User: I have an antibody Fv designed against a PepSY domain-containing protein.

The target sequence: MNKLIAALLISTATLSAAAHAEDELCNVPKSEWQTQDALEQAVKEKGWEVRKIKVDEGCYEVYAKDDKGERVEAYFNPKSFEIVKMQD

The starting design: VH: EVQLVESGGGLVQPKGSLKLSCAASGFTISSSTMNWVRQAPGKGLEWVARIKSKNDDYATYYADSVKDRFTISRDDSQSMLYLQMNNLKTEDTAMYYCVRKAWPKGSYGWGQPKHYWGQGTLVTVSA VL: DIQMTQSTSSLSASLGDRVTISCRASQDIFTSVNWYQQKPDGTVKVLIYYTKNLSSGVPSRFSGSGSGTDYSLTISNLEQEDIATYFCQQRYDDPYTFGGGTKLEIK

Modelled complex:
Amino acid sequence: MNKLIAALLISTATLSAAAHAEDELCNVPKSEWQTQDALEQAVKEKGWEVRKIKVDEGCYEVYAKDDKGERVEAYFNPKSFEIVKMQD
Amino acid sequence: EVQLVESGGGLVQPKGSLKLSCAASGFTISSSTMNWVRQAPGKGLEWVARIKSKNDDYATYYADSVKDRFTISRDDSQSMLYLQMNNLKTEDTAMYYCVRKAWPKGSYGWGQPKHYWGQGTLVTVSA
Amino acid sequence: DIQMTQSTSSLSASLGDRVTISCRASQDIFTSVNWYQQKPDGTVKVLIYYTKNLSSGVPSRFSGSGSGTDYSLTISNLEQEDIATYFCQQRYDDPYTFGGGTKLEIK
């Protein structure tokens, strides 16, 4: 009996994106959000030069120049700070 | 199929009031950010108001041109979006559209965003 | 608010032509521009996101470009169904303002 394997499969299945539309890119309860200042520091530690941070799509949306000087626009999960989507 | 159907437009005198409705179907409105966009006759598009989803405490945003006169609201249980328009002016004459943005999600991540527009409802403010 | 200016309000062209529609922002908008098509019946759809990315189902004869304050939409090999009014919109800063539109007619 492999309850850990079943839990991992259930977790992966529930985290897998279904082939359907979502209205917002991030769906994190506001009580779980980290601060914008914490994100700004995390992004600067990536070597990015932050131009603007705003809230959109249920995410933090960052306009910046990356560590190579390229313009980037990226959506960050407001809890984990993982990049959800990036435009070049 | 996503459908947005606006209603409640008509002829109204200056300083009058009107309430627009948008009936939504084919998606879960409670998780959606919803918008009103208008177009005056022979003019361009103008964003009017936005209301965020339940997860964002239904936060509302307004264009300066309508701030303090218009109120956006929603009833998620009936899948309805509303725009209460007070103290109407002739410059509020326009076709009013209900707009939803969505992010299609495929097997390998997020696709390009899609916008869904209703057919509009006409508001005419004339003495 | 950021103003978006489409200096050409009306444009006539022949089938098969290459047409470019311009849009200028009142400040740098960091390539955050969408393009919309409004058909004569009033229906609106998005053609392009973030300056150059085509929406699903949009023909490859449509393309977008630009940076800073200056942006454009190009239609190559113009077809009859391209009769429409075209709007740019900045999404860099609230409120997300639109240009005045460019009405495209086929000669």

How does it sit?

Advisor: The heavy-chain loops meet an acidic stretch, target E22, D23 and E24, with heavy-chain W103 lying against target E24, L25, E57 and K85. The light-chain loops cover strands carrying target R51, K52, K54, Y63 and R71. Numbering is sequential along each chain. All structures and binding outcomes here are computed predictions, not measurements.

User: Heavy-chain K101 forms a salt bridge with target E57, and light-chain D93 with target K52. Is K101S + D93E bad news for binding?

Advisor: Yes, predicted binding suffers badly, and no reliable pose emerges. Serine gives up a charge while glutamate keeps one, so K101S is the likelier cause, though this pair cannot establish that.

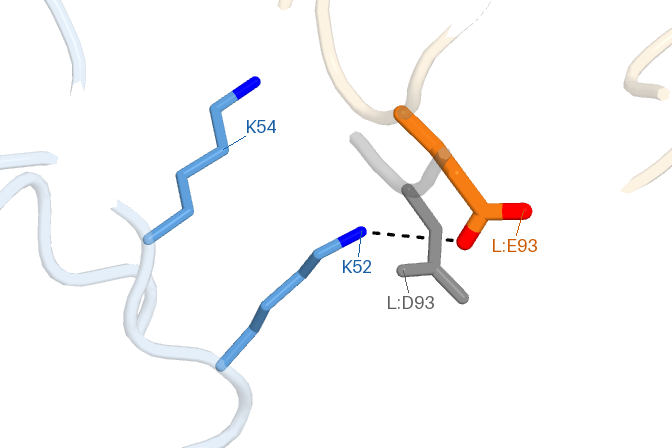
Light-chain D93E, old side chain gray and new one orange, with target K52 and K54 in blue. The close-ups each come from a single predicted structure, whose polar contacts are dashed; the text goes by what most predictions agree on, which may be fewer bonds.

User: Heavy-chain R100 pairs with target D23, and light-chain D28 with target R51 and R71. Would ordering R100Y + D28S give me a better binder?

Advisor: No, a far worse one is predicted, with uncertain placement. Both mutations remove a complementary charge, which may explain it.

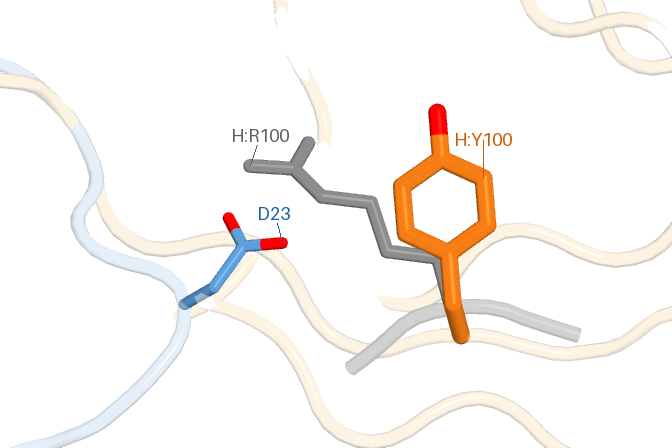
Heavy-chain R100Y laid onto the earlier pose, with target D23.

User: Heavy-chain S31 grazes target D23 and E24, and heavy-chain T33 hydrogen-bonds to that E24. How would S31T + T33H fare?

Advisor: Likely worse than the working design. The model cannot settle on a pose. Perhaps the larger side chains crowd the acidic stretch.

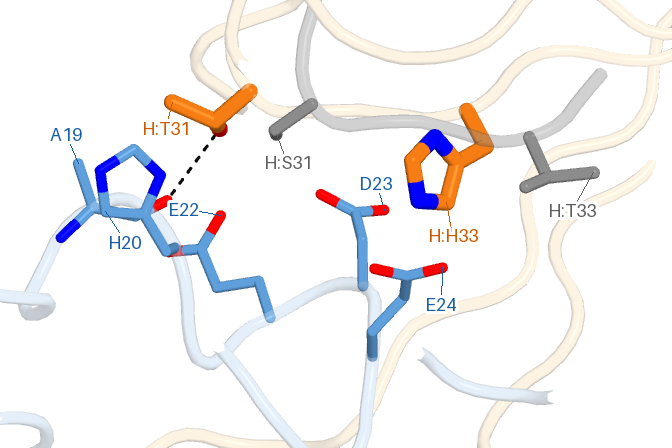
Heavy-chain S31T + T33H, with target E22, D23 and E24.

User: Light-chain F30 rests against target R51, Y63, A64 and R71. Does F30I + D93E, again lengthening the light-chain partner of target K52, make a better or worse binder?

Advisor: A far worse binder, by prediction, with no dependable pose. Branched isoleucine may be a poor substitute for a flat ring among arginines and a tyrosine.

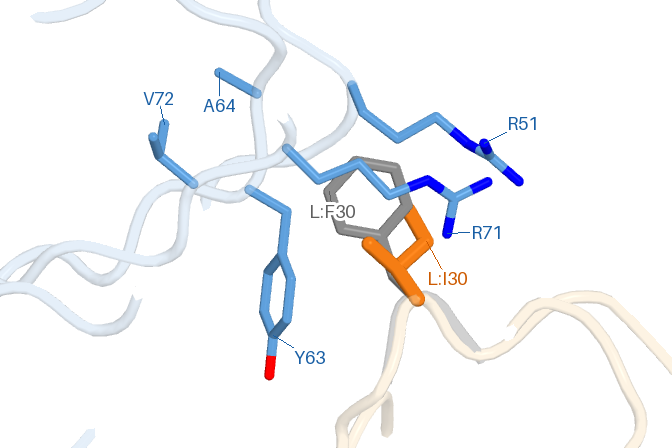
Light-chain F30I laid onto the earlier pose, with target R51, Y63, A64 and R71.

User: Heavy-chain S32 touches and hydrogen-bonds to target D23, and heavy-chain N55 bonds to target N27. Would S32D + N55Q be a gain or a loss?

Advisor: A large predicted loss, leaving the pose unresolved. An aspartate beside target D23 could repel it, though the longer glutamine may also fit poorly.

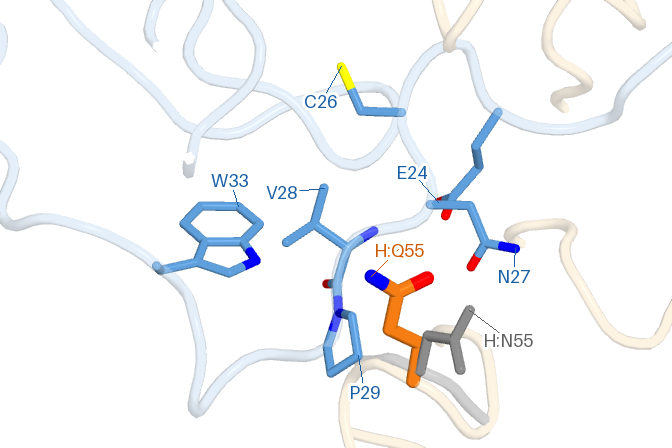
Heavy-chain N55Q laid onto the earlier pose, with target N27, V28 and P29.

User: Take light-chain F30 and D93 again, the ring near target Y63 and the acid on target K52. Is F30G + D93N an improvement or a regression?

Advisor: A steep computed regression, with no trustworthy pose. Losing both the ring's packing and the charge is a plausible reason.

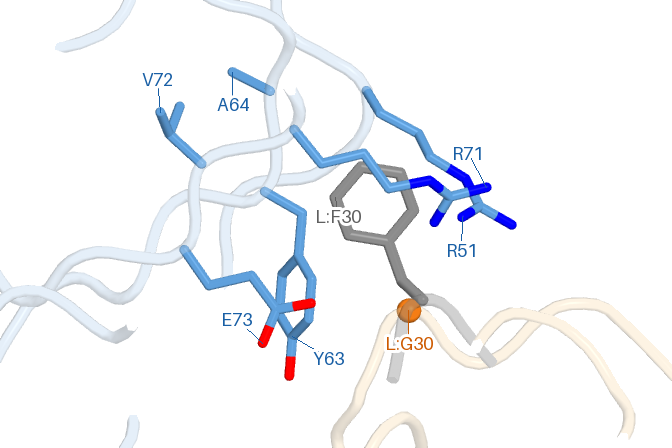
Light-chain F30G, with target R51, Y63, A64 and R71.

User: Light-chain T31 has no lasting target contact, while light-chain D93 has its bridge to target K52. Is T31S + D93E bad news?

Advisor: No, good news: predicted binding rises, and this becomes the working design. Light-chain E93 keeps the bridge, S31 still makes no stable contact, and Y92 loses its backbone bond to target K52. Those contacts don't explain the gain. Still, D93E is tolerated here, which casts suspicion on its earlier partners, heavy-chain K101S and light-chain F30I.

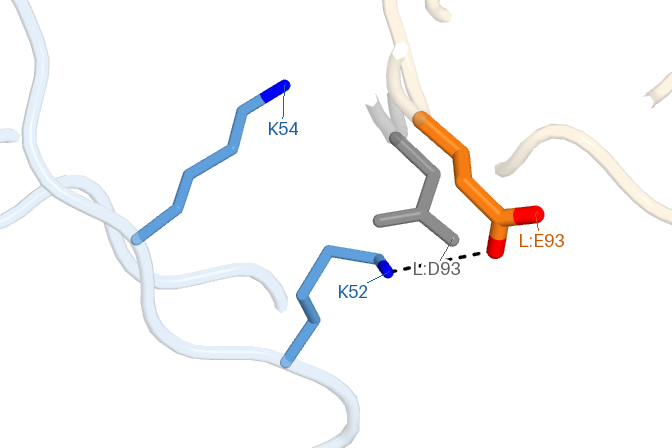
Light-chain D93E, with target K52 and K54.

User: In the long heavy-chain loop, P104 has no consistent contact and G111 only brushes target K85. Would ordering P104V + G111P get me a better binder?

Advisor: Yes, a better binder is expected, and both carry forward. Heavy-chain V104 meets target A21, while P111 packs against target L25 and bonds through its backbone to target K85. Heavy-chain W110 gains a bond to the target M86 backbone, although heavy-chain K52, S53 and N55 each lose a hydrogen bond. Added nonpolar contact and a reshaped loop may outweigh those losses.

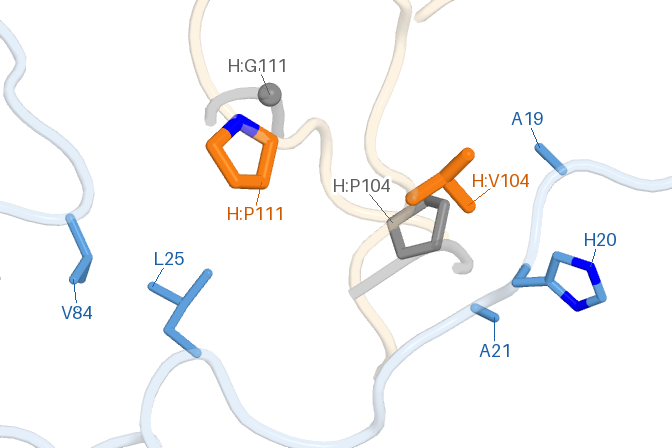
Heavy-chain P104V + G111P, the old binder laid onto the new pose, with target A21, L25 and V84.

User: Heavy-chain A102 skims target A21, E22 and D23, and light-chain Y50 lies against target E73 and Q87. How would A102Q + Y50F compare with the working design?

Advisor: Likely worse. Light-chain F50 keeps the packing, but heavy-chain Q102 only grazes target D23, and heavy-chain V104 leaves target A21. Glutamine may displace the loop, or the tyrosine hydroxyl may suit its polar neighbors.

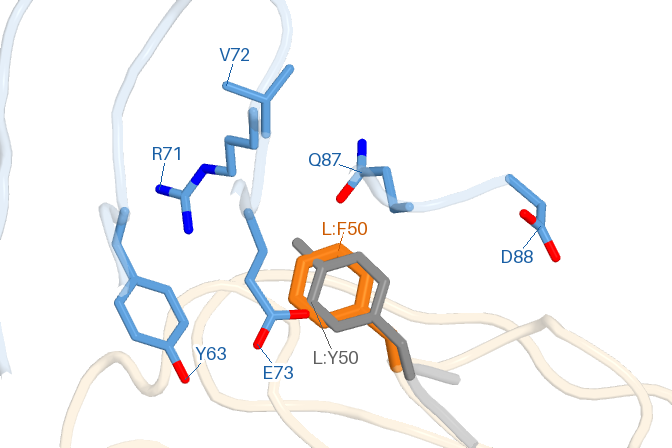
Light-chain Y50F, with target E73 and Q87.

User: Heavy-chain D56 bridges to target K30 but sits near the like-charged target E24. Light-chain Y92 packs against target K52 and Y63, with a backbone bond to target K54. Better or worse with D56Y + Y92L?

Advisor: Far worse, in the model. Heavy-chain Y56 reaches target W33, V55 and G58 but forfeits the salt bridge. Light-chain L92 keeps the packing without the backbone bond. The added contact apparently cannot replace those polar links.

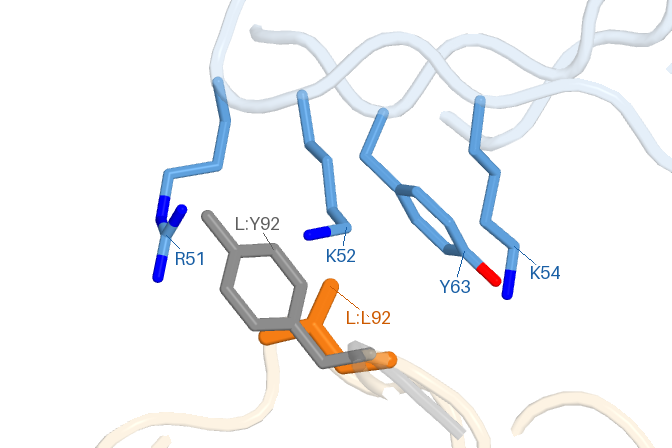
Light-chain Y92L, with target K52, K54 and Y63.

User: Light-chain D28 pairs with target R51 and R71, and light-chain F30 packs beside them. Is D28E + F30Y a gain or a loss?

Advisor: A large predicted loss. Light-chain E28 bridges only to target R71, and Y30 hydrogen-bonds to target R51 but leaves target A64. New bridges from light-chain R91 to target D56 and E57 don't rescue it. This patch may have little room for longer side chains.

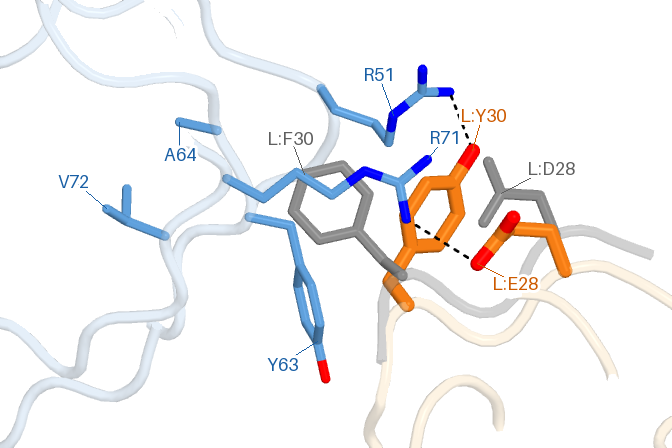
Light-chain D28E + F30Y, with target R51, Y63, A64 and R71.

User: Heavy-chain S53 now just brushes target E24, and light-chain S32 touches and hydrogen-bonds to target Y63. Is S53E + S32N an improvement or a regression?

Advisor: A marked regression is predicted. Heavy-chain E53 presses against target E24, acid against acid. Light-chain N32 switches its bond to target E73, while light-chain Y50 loses that residue and N53 loses target Q87. Either repulsion or this rearrangement could be responsible.

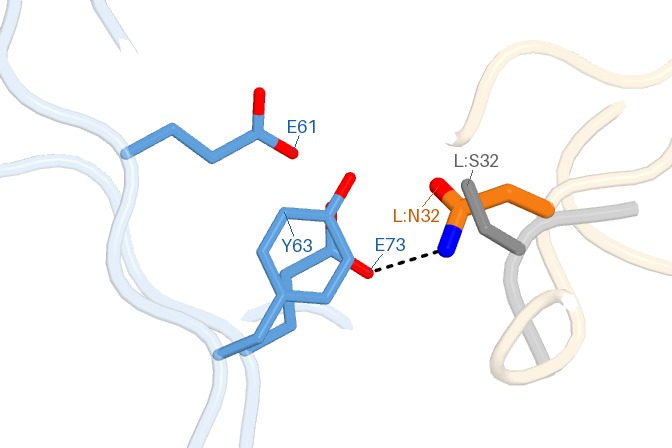
Light-chain S32N, with target Y63 and E73.

User: Heavy-chain W103 contacts target E24, L25 and K85 and hydrogen-bonds to target E22 and E57. Light-chain E93 pairs with target K52. Is W103I + E93Q bad news?

Advisor: Yes, modelled binding falls sharply and the pose becomes unreliable. Isoleucine lacks tryptophan's broad face and ring NH, and glutamine lacks the charge. Both could contribute.

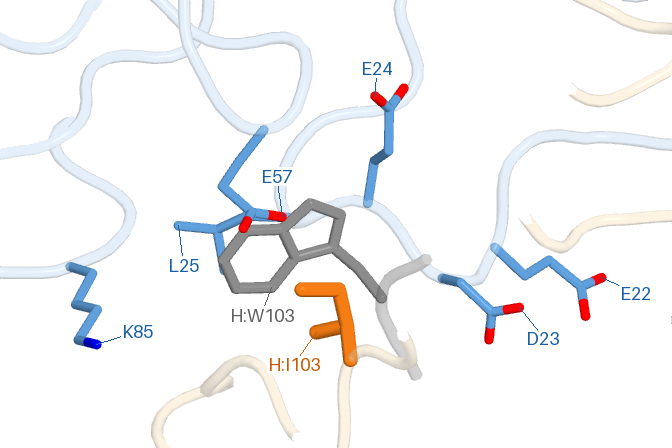
Heavy-chain W103I, with target E24, L25, E57 and K85.

User: Heavy-chain K52 bridges to target D56, and light-chain Y49, in the framework, grazes target K85 and Q87. Would ordering K52H + Y49D give me a better binder?

Advisor: Yes, a better one is predicted, and it becomes the working design. Heavy-chain H52 packs against target V55, while light-chain D49 stays peripheral. Heavy-chain S31 and S53 gain bonds to target E24, and N55 to target N27. Heavy-chain K101 loses its bridge to target E57, so that bridge looks dispensable. The heavy-chain loops may simply seat better, though neither mutation can take sole credit.

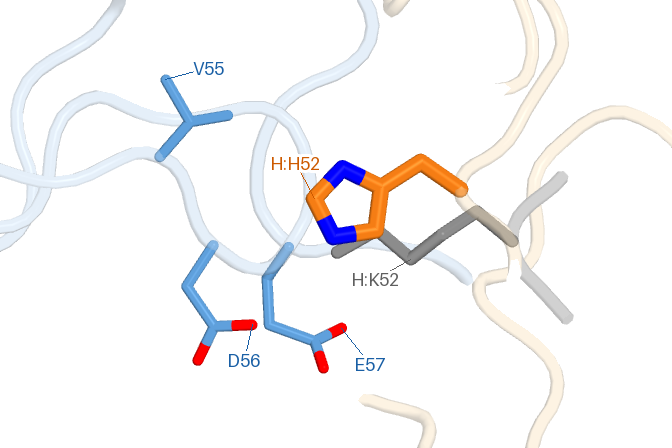
Heavy-chain K52H, with target V55, D56 and E57.

User: Light-chain R91 has a backbone bond to target K54 and a bridge to target D56, and light-chain E93 holds target K52. How would R91K + E93D fare?

Advisor: Likely on par with the working design, which stays. Light-chain K91 keeps the backbone bond but loses the bridge, and D93 still pairs with target K52. Either acid seems adequate there.

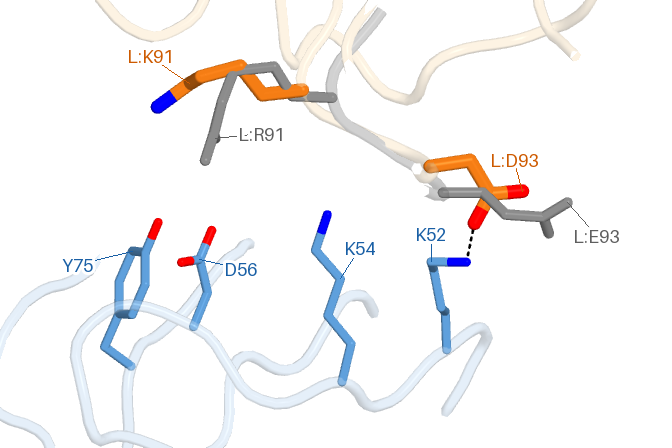
Light-chain R91K + E93D, with target K52, K54 and D56.

User: Heavy-chain S31 now bonds to target D23 and the target E24 backbone, and light-chain R91 still engages target K54 and D56. Better or worse with S31D + R91Y?

Advisor: Worse, by prediction. Heavy-chain D31 loses both bonds and puts a like charge near target D23. Light-chain Y91 drops the bridge, and Y96 loses its bond to target K54. Lysine dropped that bridge without evident cost, so repulsion or tyrosine's bulk is the likelier cause.

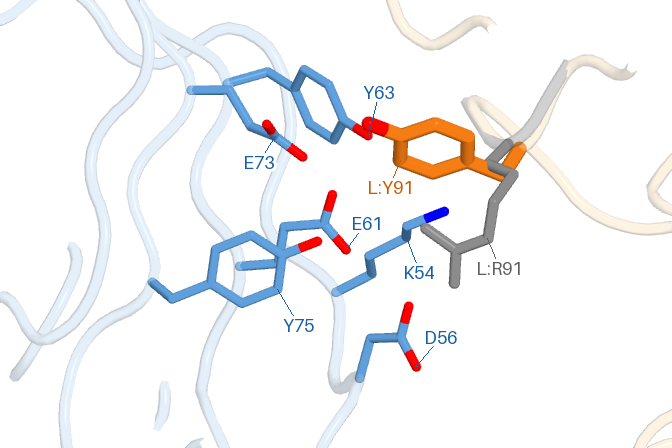
Light-chain R91Y, with target K54, D56 and Y63.

User: Heavy-chain P111 contacts target L25 and K85, and light-chain D49 skims target K85 and Q87. Would P111L + D49Y be a gain or a loss?

Advisor: Neither, in the prediction, so the working design stands. Heavy-chain L111 only brushes target L25, W110 loses target V84, K85 and M86, and light-chain Y49 stays peripheral. A new bridge from heavy-chain K101 to target D56 may compensate.

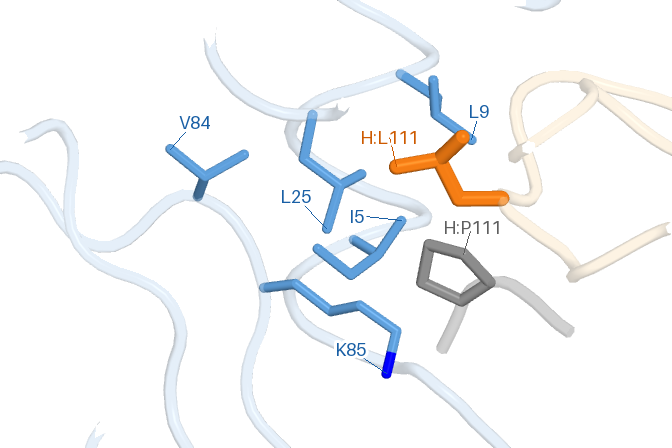
Heavy-chain P111L, with target L25, V84 and K85.

User: Which design comes out best overall?

Advisor: The one with heavy-chain K52H + P104V + G111P and light-chain T31S + Y49D + D93E. It is predicted to bind far better than the start, with a confidently modelled interface.

Its sequence: VH: EVQLVESGGGLVQPKGSLKLSCAASGFTISSSTMNWVRQAPGKGLEWVARIHSKNDDYATYYADSVKDRFTISRDDSQSMLYLQMNNLKTEDTAMYYCVRKAWVKGSYGWPQPKHYWGQGTLVTVSA VL: DIQMTQSTSSLSASLGDRVTISCRASQDIFSSVNWYQQKPDGTVKVLIDYTKNLSSGVPSRFSGSGSGTDYSLTISNLEQEDIATYFCQQRYEDPYTFGGGTKLEIK

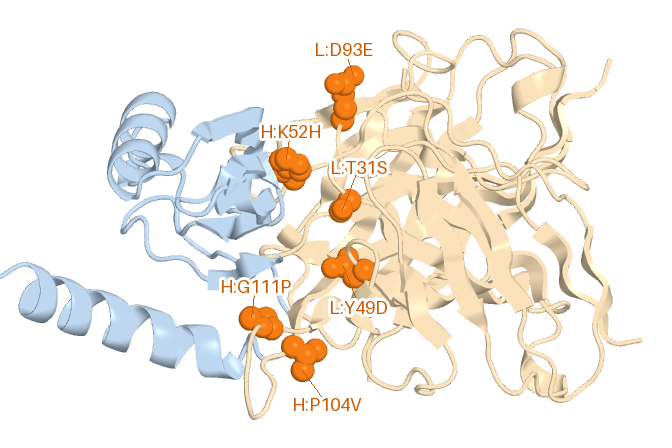
The final complex, target pale blue and binder pale orange, with side chains that differ from the start as orange spheres.

User: What does this target want from a binder?

Advisor: Every candidate pairs two mutations, so single-position advice is inference. Along target D23 and E24, the predictions favor small, neutral hydrogen-bonders at heavy-chain 31, 32, 33 and 53, with R100 nearby. They favor heavy-chain W103 against target L25 and E57, nonpolar V104 and P111 in the same loop, H52 against target V55, N55 at target N27, and an acid at 56 for target K30.

On the strands, they favor light-chain D28 facing target R71, F30 and S32 against target Y63, Y50 at target E73 and Q87, Y92 at target K52 and Y63, and either acid at 93 for target K52. Light-chain 91 accepts arginine or lysine, and 49 looks permissive.

They disfavor adding acids beside target D23 and E24, swapping the central aromatics for aliphatic residues, and resizing light-chain 28 and 30.